# A Helical Minibinder Against Calcium and Integrin-Binding Family Member 4

The target was calcium and integrin-binding family member 4, isoform B, an EF-hand protein from amniotes.

Target sequence, possibly a single domain: MPRKRRWQPGKLSALTFLTKKEIIRIQRTFQSFCPEEKDYREEKLTSKQMCSWPELKVNPFRDRICKVFSCDGTFSFEDVLGMASIFSDRASPRLKAEYAFYIYDLNEDGFIDKEDLQSIIRRLLNTEYLKKEDLIALTTRILGEADLIQDNMLSLAEFEHAMSKSPDFLHSFRIRF

Starting binder, 65 residues in three helices: MSKLEKLRDLLKNDSADAFSVFAAVSALPYDIYNEVIDKAYDSGDIDGLEEVFKEALKKFFRDLQ

The site on the target was a largely hydrophobic surface that included Val58, Leu124, Ile142 and Phe169, bordered by charged residues such as Glu55, Asp168 and Arg174. The binder met it mainly through helix 2. All structures and binding outcomes here were computed, not measured in a laboratory.

## 1. Ser26 to Asp, Glu50 to Asn

When it came to Ser26 to Asp and Glu50 to Asn, predicted binding got worse, and the starting binder remained the working design. Ser26 had rested against target Phe169, and Glu50 had formed a salt bridge with target Lys57. The mutant could not be placed reliably; a buried carboxylate or the missing ion pair may have been responsible.

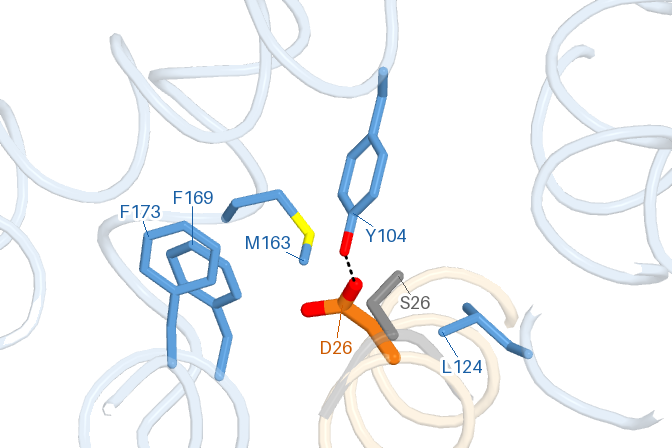
Ser26 to Asp, with the old side chain gray, the new one orange, and target residues including Tyr104 and Phe169 blue. In every panel, a dashed line is a polar contact in that particular model; the description keeps to bonds found in a majority of the models.

## 2. Phe19 to Val

Within helix 2, Phe19 to Val greatly increased predicted affinity, and the mutant became the working design. The ring had contacted target Ile142, Ala146, Phe159, Ala162 and Met163. Valine lay against just Ala162 and Glu145 of the target, keeping a backbone hydrogen bond to the latter. Meanwhile, binder Phe22 reached target Ile121, and binder Ser26 hydrogen-bonded to target Tyr104. The smaller side chain probably let the helix seat better.

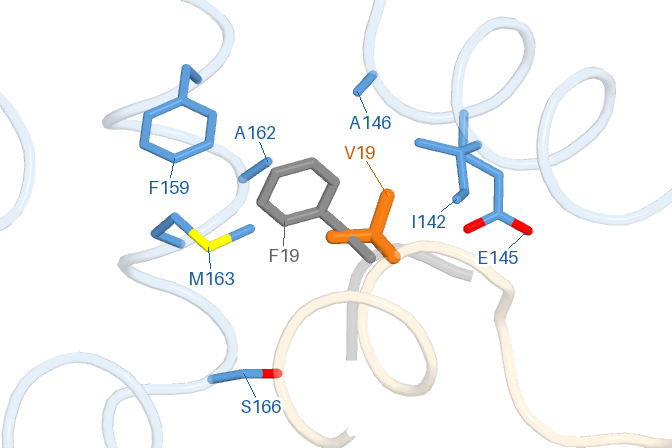
Phe19 to Val, with target Glu145, Phe159 and Ala162.

## 3. Ala18 to Val, Tyr33 to Leu

The Ala18 to Val, Tyr33 to Leu mutant was expected to bind far less avidly than the working design. Val18 still touched target Ile142, but backbone hydrogen bonds from binder positions 18 and 19 to target Glu145 disappeared. Leu33 met target Val58 and Asn59, lacking the hydroxyl that had bonded to the target's Arg176 backbone. Either loss could have loosened helix 2.

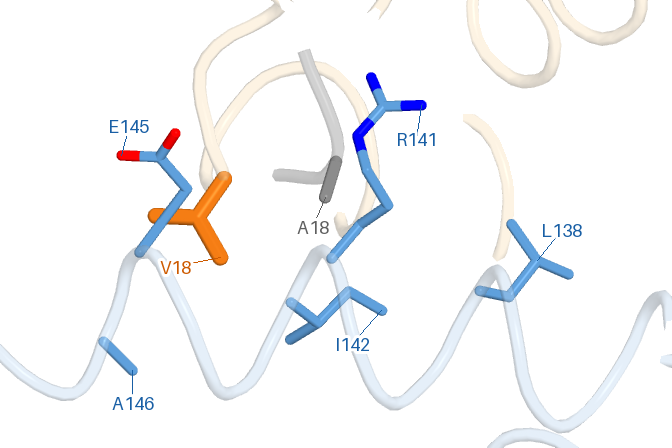
Ala18 to Val, with target Arg141, Ile142 and Glu145.

## 4. Val19 to Asn, Ser20 to Ala, Ser26 to Gln

It was through Val19 to Asn, Ser20 to Ala and Ser26 to Gln that helix 2 was next modified, and predicted affinity fell sharply. No dependable complex emerged. Ser20 had only grazed the target, but Asn19 made a packing position polar, and Gln26 may have been too long to preserve serine's hydrogen bond to target Tyr104.

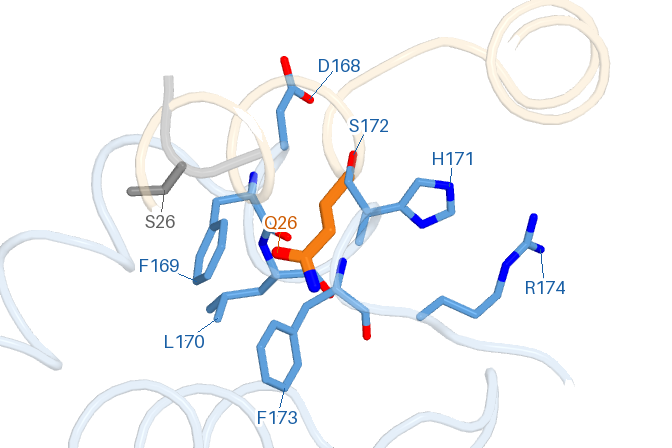
Ser26 to Gln, overlaid on the earlier design's pose, with target Phe169, Ser172 and Phe173.

## 5. Ser20 to Val, Ala23 to Tyr, Asp38 to Gly

With Ser20 to Val, Ala23 to Tyr and Asp38 to Gly, the binder was predicted to grip the target far worse. Its placement was uncertain. Ala23 had sat against target Met163, perhaps leaving no room for a ring. Glycine removed the charge that had paired with target Arg176, and it also tends to destabilize helices.

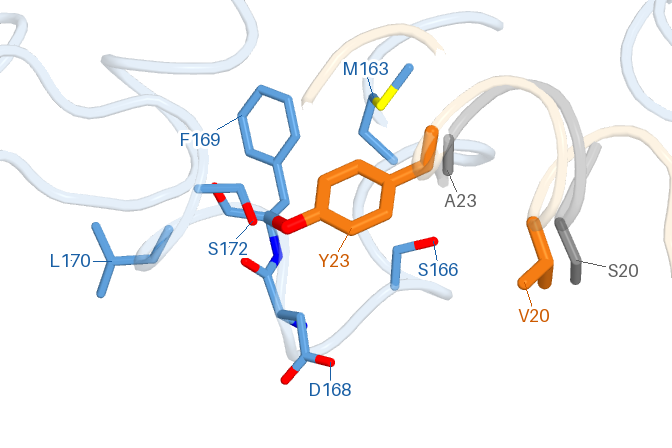
Ala23 to Tyr and Ser20 to Val, with target Met163, Ser166 and Phe169.

## 6. Ala18 to Tyr, Pro29 to Val, Tyr30 to Trp

If Ala18 to Tyr, Pro29 to Val and Tyr30 to Trp were made, the prediction ran, binding would be improved. This mutant became the working design.

The binder shifted on the site. Trp30 kept tyrosine's contacts with target Ser172, Phe173 and Ile175, reached target Phe87 and hydrogen-bonded to target Tyr104. Position 18 traded target Arg141 and Ile142 for Leu117, while Val29 stayed on target Leu124. The larger indole and the removal of a mid-helix proline were both plausible benefits, though neither was tested alone.

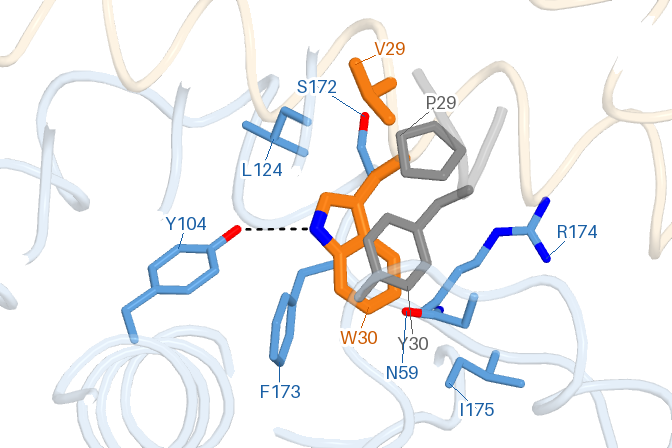
Tyr30 to Trp and Pro29 to Val, with target Tyr104, Leu124 and Phe173.

## 7. Leu10 to Met, Ala27 to Arg, Tyr41 to Arg

As for Leu10 to Met, Ala27 to Arg and Tyr41 to Arg, computed binding got worse. Position 10 stayed off the interface. Arg27 and Arg41 formed salt bridges with target Asp168 and Glu55, respectively. However, position 27 lost its backbone hydrogen bond to target Ser172, and Arg41 lay near target Arg25, where repulsion may have offset the gains.

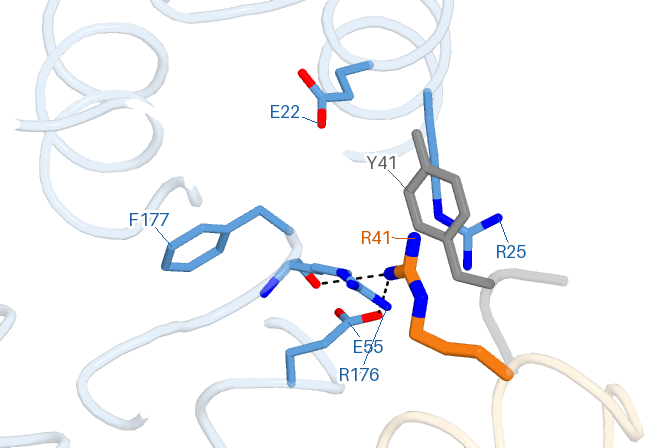
Tyr41 to Arg, with target Arg25, Glu55 and Arg176.

## 8. Leu57 to Asn

Within helix 3, Leu57 to Asn decreased predicted affinity. Leucine had leaned on target Thr127, whereas asparagine found no lasting partner. The polar side chain probably gave up hydrophobic packing and may also have weakened the binder's own helix.

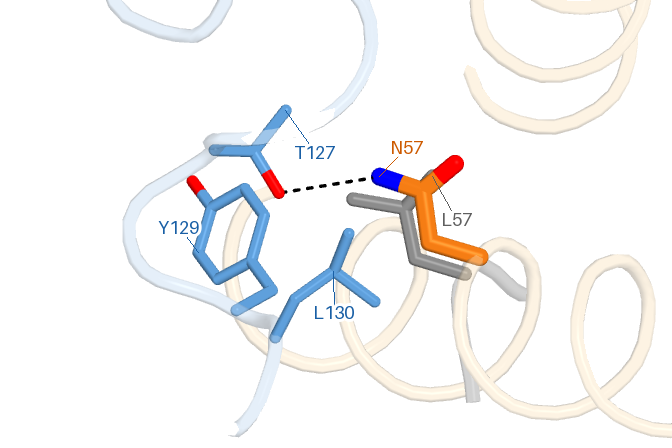
Leu57 to Asn, with target Thr127, Tyr129 and Leu130.

## 9. Ala27 to Leu, Phe61 to Leu

The Ala27 to Leu, Phe61 to Leu mutant was expected to bind much as the working design did, and was not retained. Leu27 still met target Asp168 and Phe169 but lost the backbone bond to target Ser172. Leu61 kept target Leu130 and added Leu138, possibly in compensation.

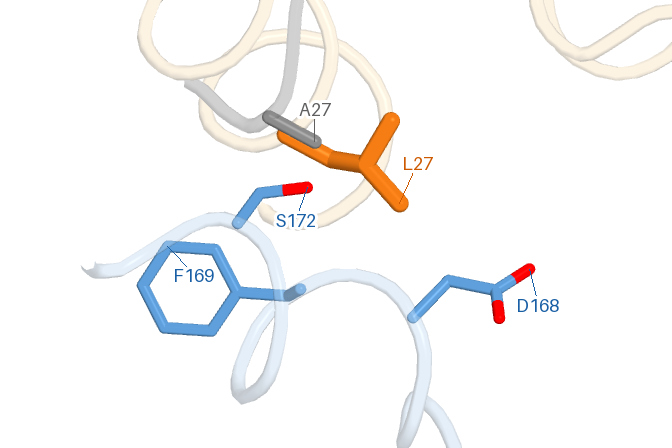
Ala27 to Leu, with target Asp168, Phe169 and Ser172.

## 10. Leu11 to Tyr, Asn13 to Tyr

Helix 1 was modified through Leu11 to Tyr and Asn13 to Tyr, and modelled affinity fell. Leu11 had lain against target Arg141, while Tyr11 merely brushed target Leu130, suggesting that the ring fitted poorly. Position 13 held no persistent contact in either form.

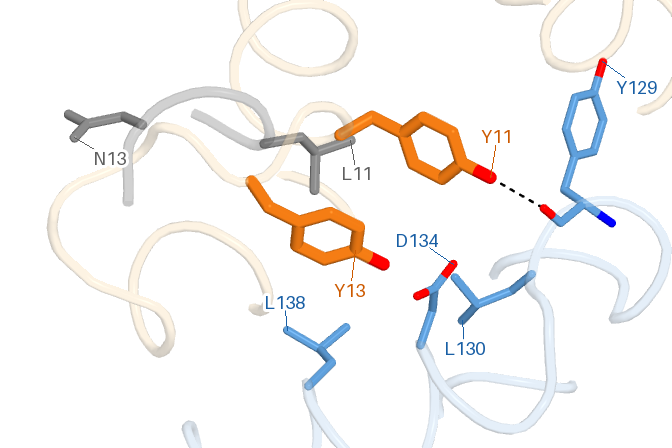
Leu11 to Tyr and Asn13 to Tyr, the old binder overlaid on the new pose, with target Leu130 and Leu138.

## 11. Leu10 to Asn, Tyr18 to Leu, Phe61 to Trp

With Leu10 to Asn, Tyr18 to Leu and Phe61 to Trp, the predicted grip was about the same, and the working design stood. Position 10 remained out of contact. Leu18 kept target Leu117 and added Leu143 and Ile149, while Trp61 exchanged target Leu130 for Leu125 and Leu138. Both nonpolar patches seemed to accept more than one shape.

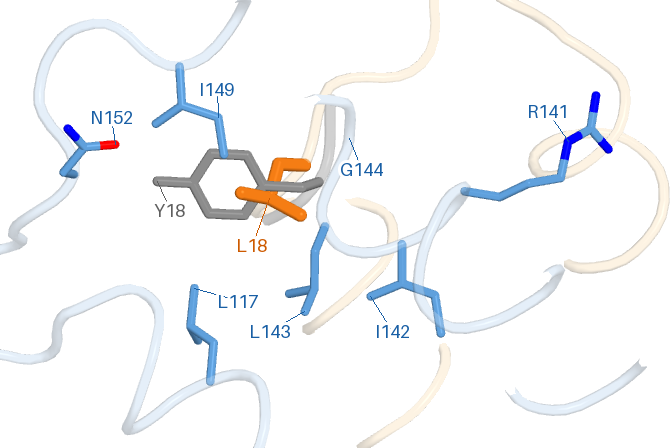
Tyr18 to Leu, with target Leu117, Leu143 and Ile149.

## 12. Tyr18 to Gly, Asp38 to Glu, Tyr41 to Phe

If Tyr18 to Gly, Asp38 to Glu and Tyr41 to Phe were made, predicted binding would be essentially untouched; none was adopted. Gly18 lost target Leu117, but a backbone hydrogen bond between binder Ala16 and target Arg141 returned. Glu38 paired with target Arg174 but no longer Arg176, and Phe41 moved onto target Pro54 and Glu55. Gains and losses apparently balanced.

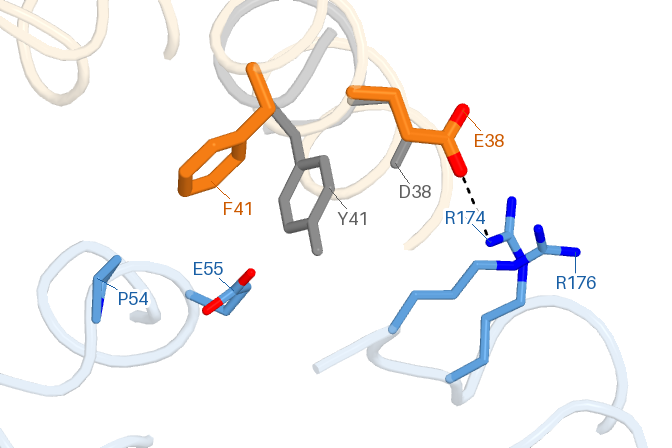
Tyr41 to Phe and Asp38 to Glu, the old binder overlaid on the new pose, with target Pro54, Glu55, Arg174 and Arg176.

## 13. Ala16 to Asp, Asp42 to Tyr

When it came to Ala16 to Asp and Asp42 to Tyr, computed binding stayed about where it was, and the working design was unchanged. Position 16, in a loop, had no steady partner, and Asp42 had only skimmed target Arg176. Neither replacement engaged the target, which probably explained the indifference.

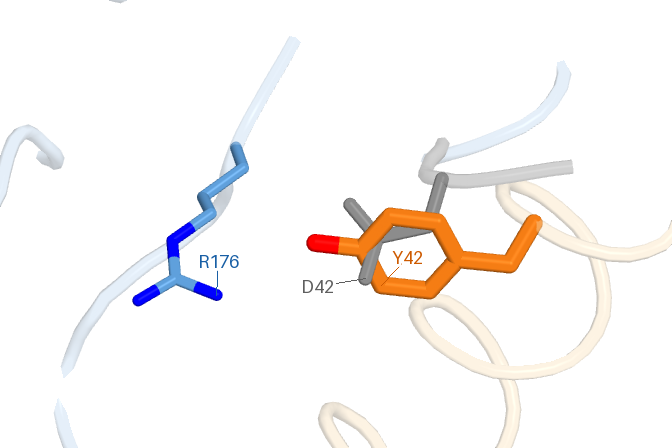
Asp42 to Tyr, with target Arg176.

## 14. Ala27 to Ile, Gln65 to Asn

Within the binder, Ala27 to Ile and Gln65 to Asn decreased predicted affinity. The terminal Asn65 scarcely reached target Asp134. Ile27 stayed on target Asp168 and Phe169, but target Ser172 lost its hydrogen bonds with binder positions 3, 27 and 31. The bond from Asp31 had survived with leucine in mutant 9, so isoleucine's branching near the backbone may have been harder to accommodate.

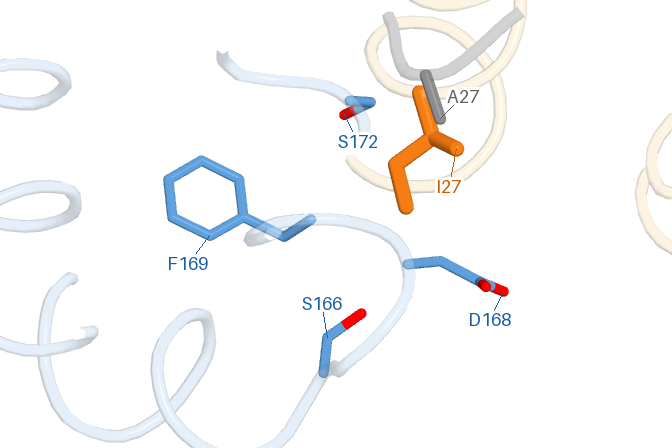
Ala27 to Ile, with target Asp168, Phe169 and Ser172.

## 15. Ala16 to Asp, Leu49 to Met

The Ala16 to Asp, Leu49 to Met mutant was expected to bind more avidly than the working design, and replaced it. Asp16 again made no steady contact. In helix 3, leucine had hardly reached target Pro54 and Val58, whereas the longer, flexible methionine settled against both. Binder Tyr33 also gained a hydrogen bond to target Asn59. Closer packing there was a reasonable explanation, although neither substitution was tested alone.

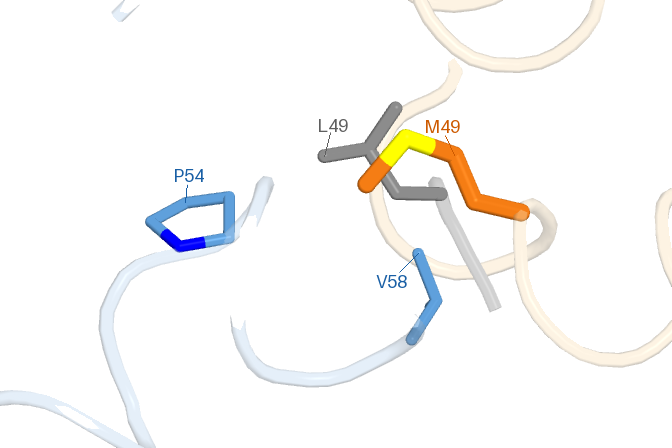
Leu49 to Met, with target Pro54 and Val58.

## 16. Phe22 to Asn, Ala27 to Phe, Val29 to Pro

It was through Phe22 to Asn, Ala27 to Phe and Val29 to Pro that helix 2 was altered, and predicted affinity fell steeply. No trustworthy arrangement was found. Phe22 had nestled among target Tyr104, Leu117, Ile120 and Ile121, a pocket ill suited to a small amide. Crowding by Phe27 and helix distortion by proline could also have contributed.

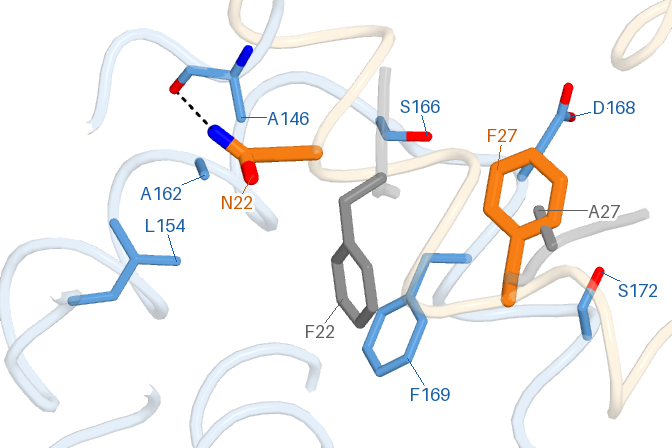
Ala27 to Phe and Phe22 to Asn, with target Leu154, Asp168 and Phe169.

## 17. Val25 to Ala, Glu55 to Arg, Leu57 to Ala

With its Val25 changed to Ala, Glu55 to Arg and Leu57 to Ala, the binder was predicted to grip far worse. Ala25 kept only a trace of valine's contact with target Ile142. Binder positions 55 and 57 lost their glancing contacts, and binder Phe61 left target Leu130. Trimming two hydrophobic side chains may have left gaps at the interface or within the binder.

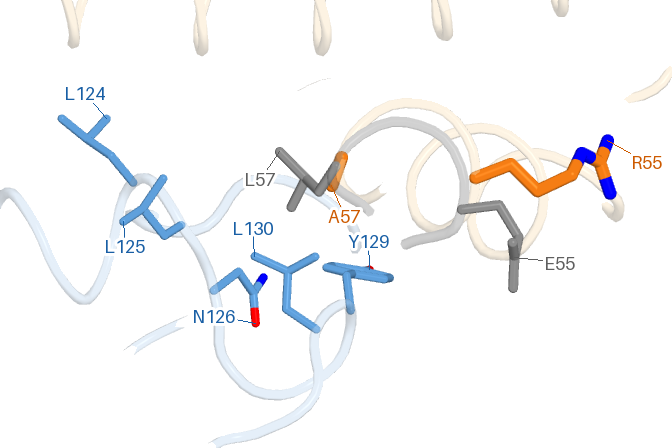
Binder Leu57 to Ala and Glu55 to Arg, with target Leu124, Leu125 and Tyr129.

## What the predictions favored

The best design was mutant 15, predicted to bind far better than the start, with a confidently modelled interface. It carried Ala16 to Asp, Ala18 to Tyr, Phe19 to Val, Pro29 to Val, Tyr30 to Trp and Leu49 to Met.

Final sequence: MSKLEKLRDLLKNDSDDYVSVFAAVSALVWDIYNEVIDKAYDSGDIDGMEEVFKEALKKFFRDLQ

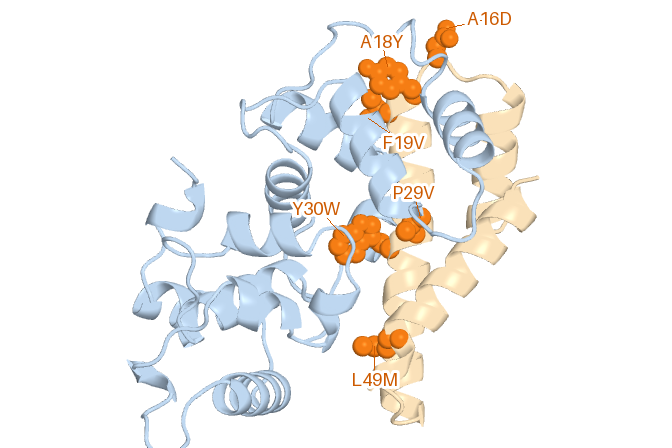
The final complex, target pale blue and binder pale orange, with side chains that differ from the start as orange spheres.

The predictions favored a helix 2 that mixed large anchors with compact neighbors. Aromatic Phe22 and Trp30 occupied hydrophobic surfaces around target Tyr104, while Val25 and Val29 covered target Ile142 and Leu124. Valine in place of phenylalanine at 19 was the only gain traced to a single substitution. Small residues appeared to suit 23, 26 and 27, although a mutant with Leu27 was tolerated.

Polar groups had specific partners: binder Ser26 with target Tyr104, binder Asp31 with target Ser172, binder Tyr33 and Tyr41 with target Glu55, and binder Asp38 with target Arg174 and Arg176. On the flanking helices, hydrophobic side chains were favored at 11, 49, 57 and 61. Positions 16, 18 and 42 seemed permissive.

Mostly on the evidence of combined substitutions, the predictions argued against polar or shortened side chains at 22, 25 and 57, bulk at 23, larger or charged residues at 26, and a positive charge at 41 beside target Arg25.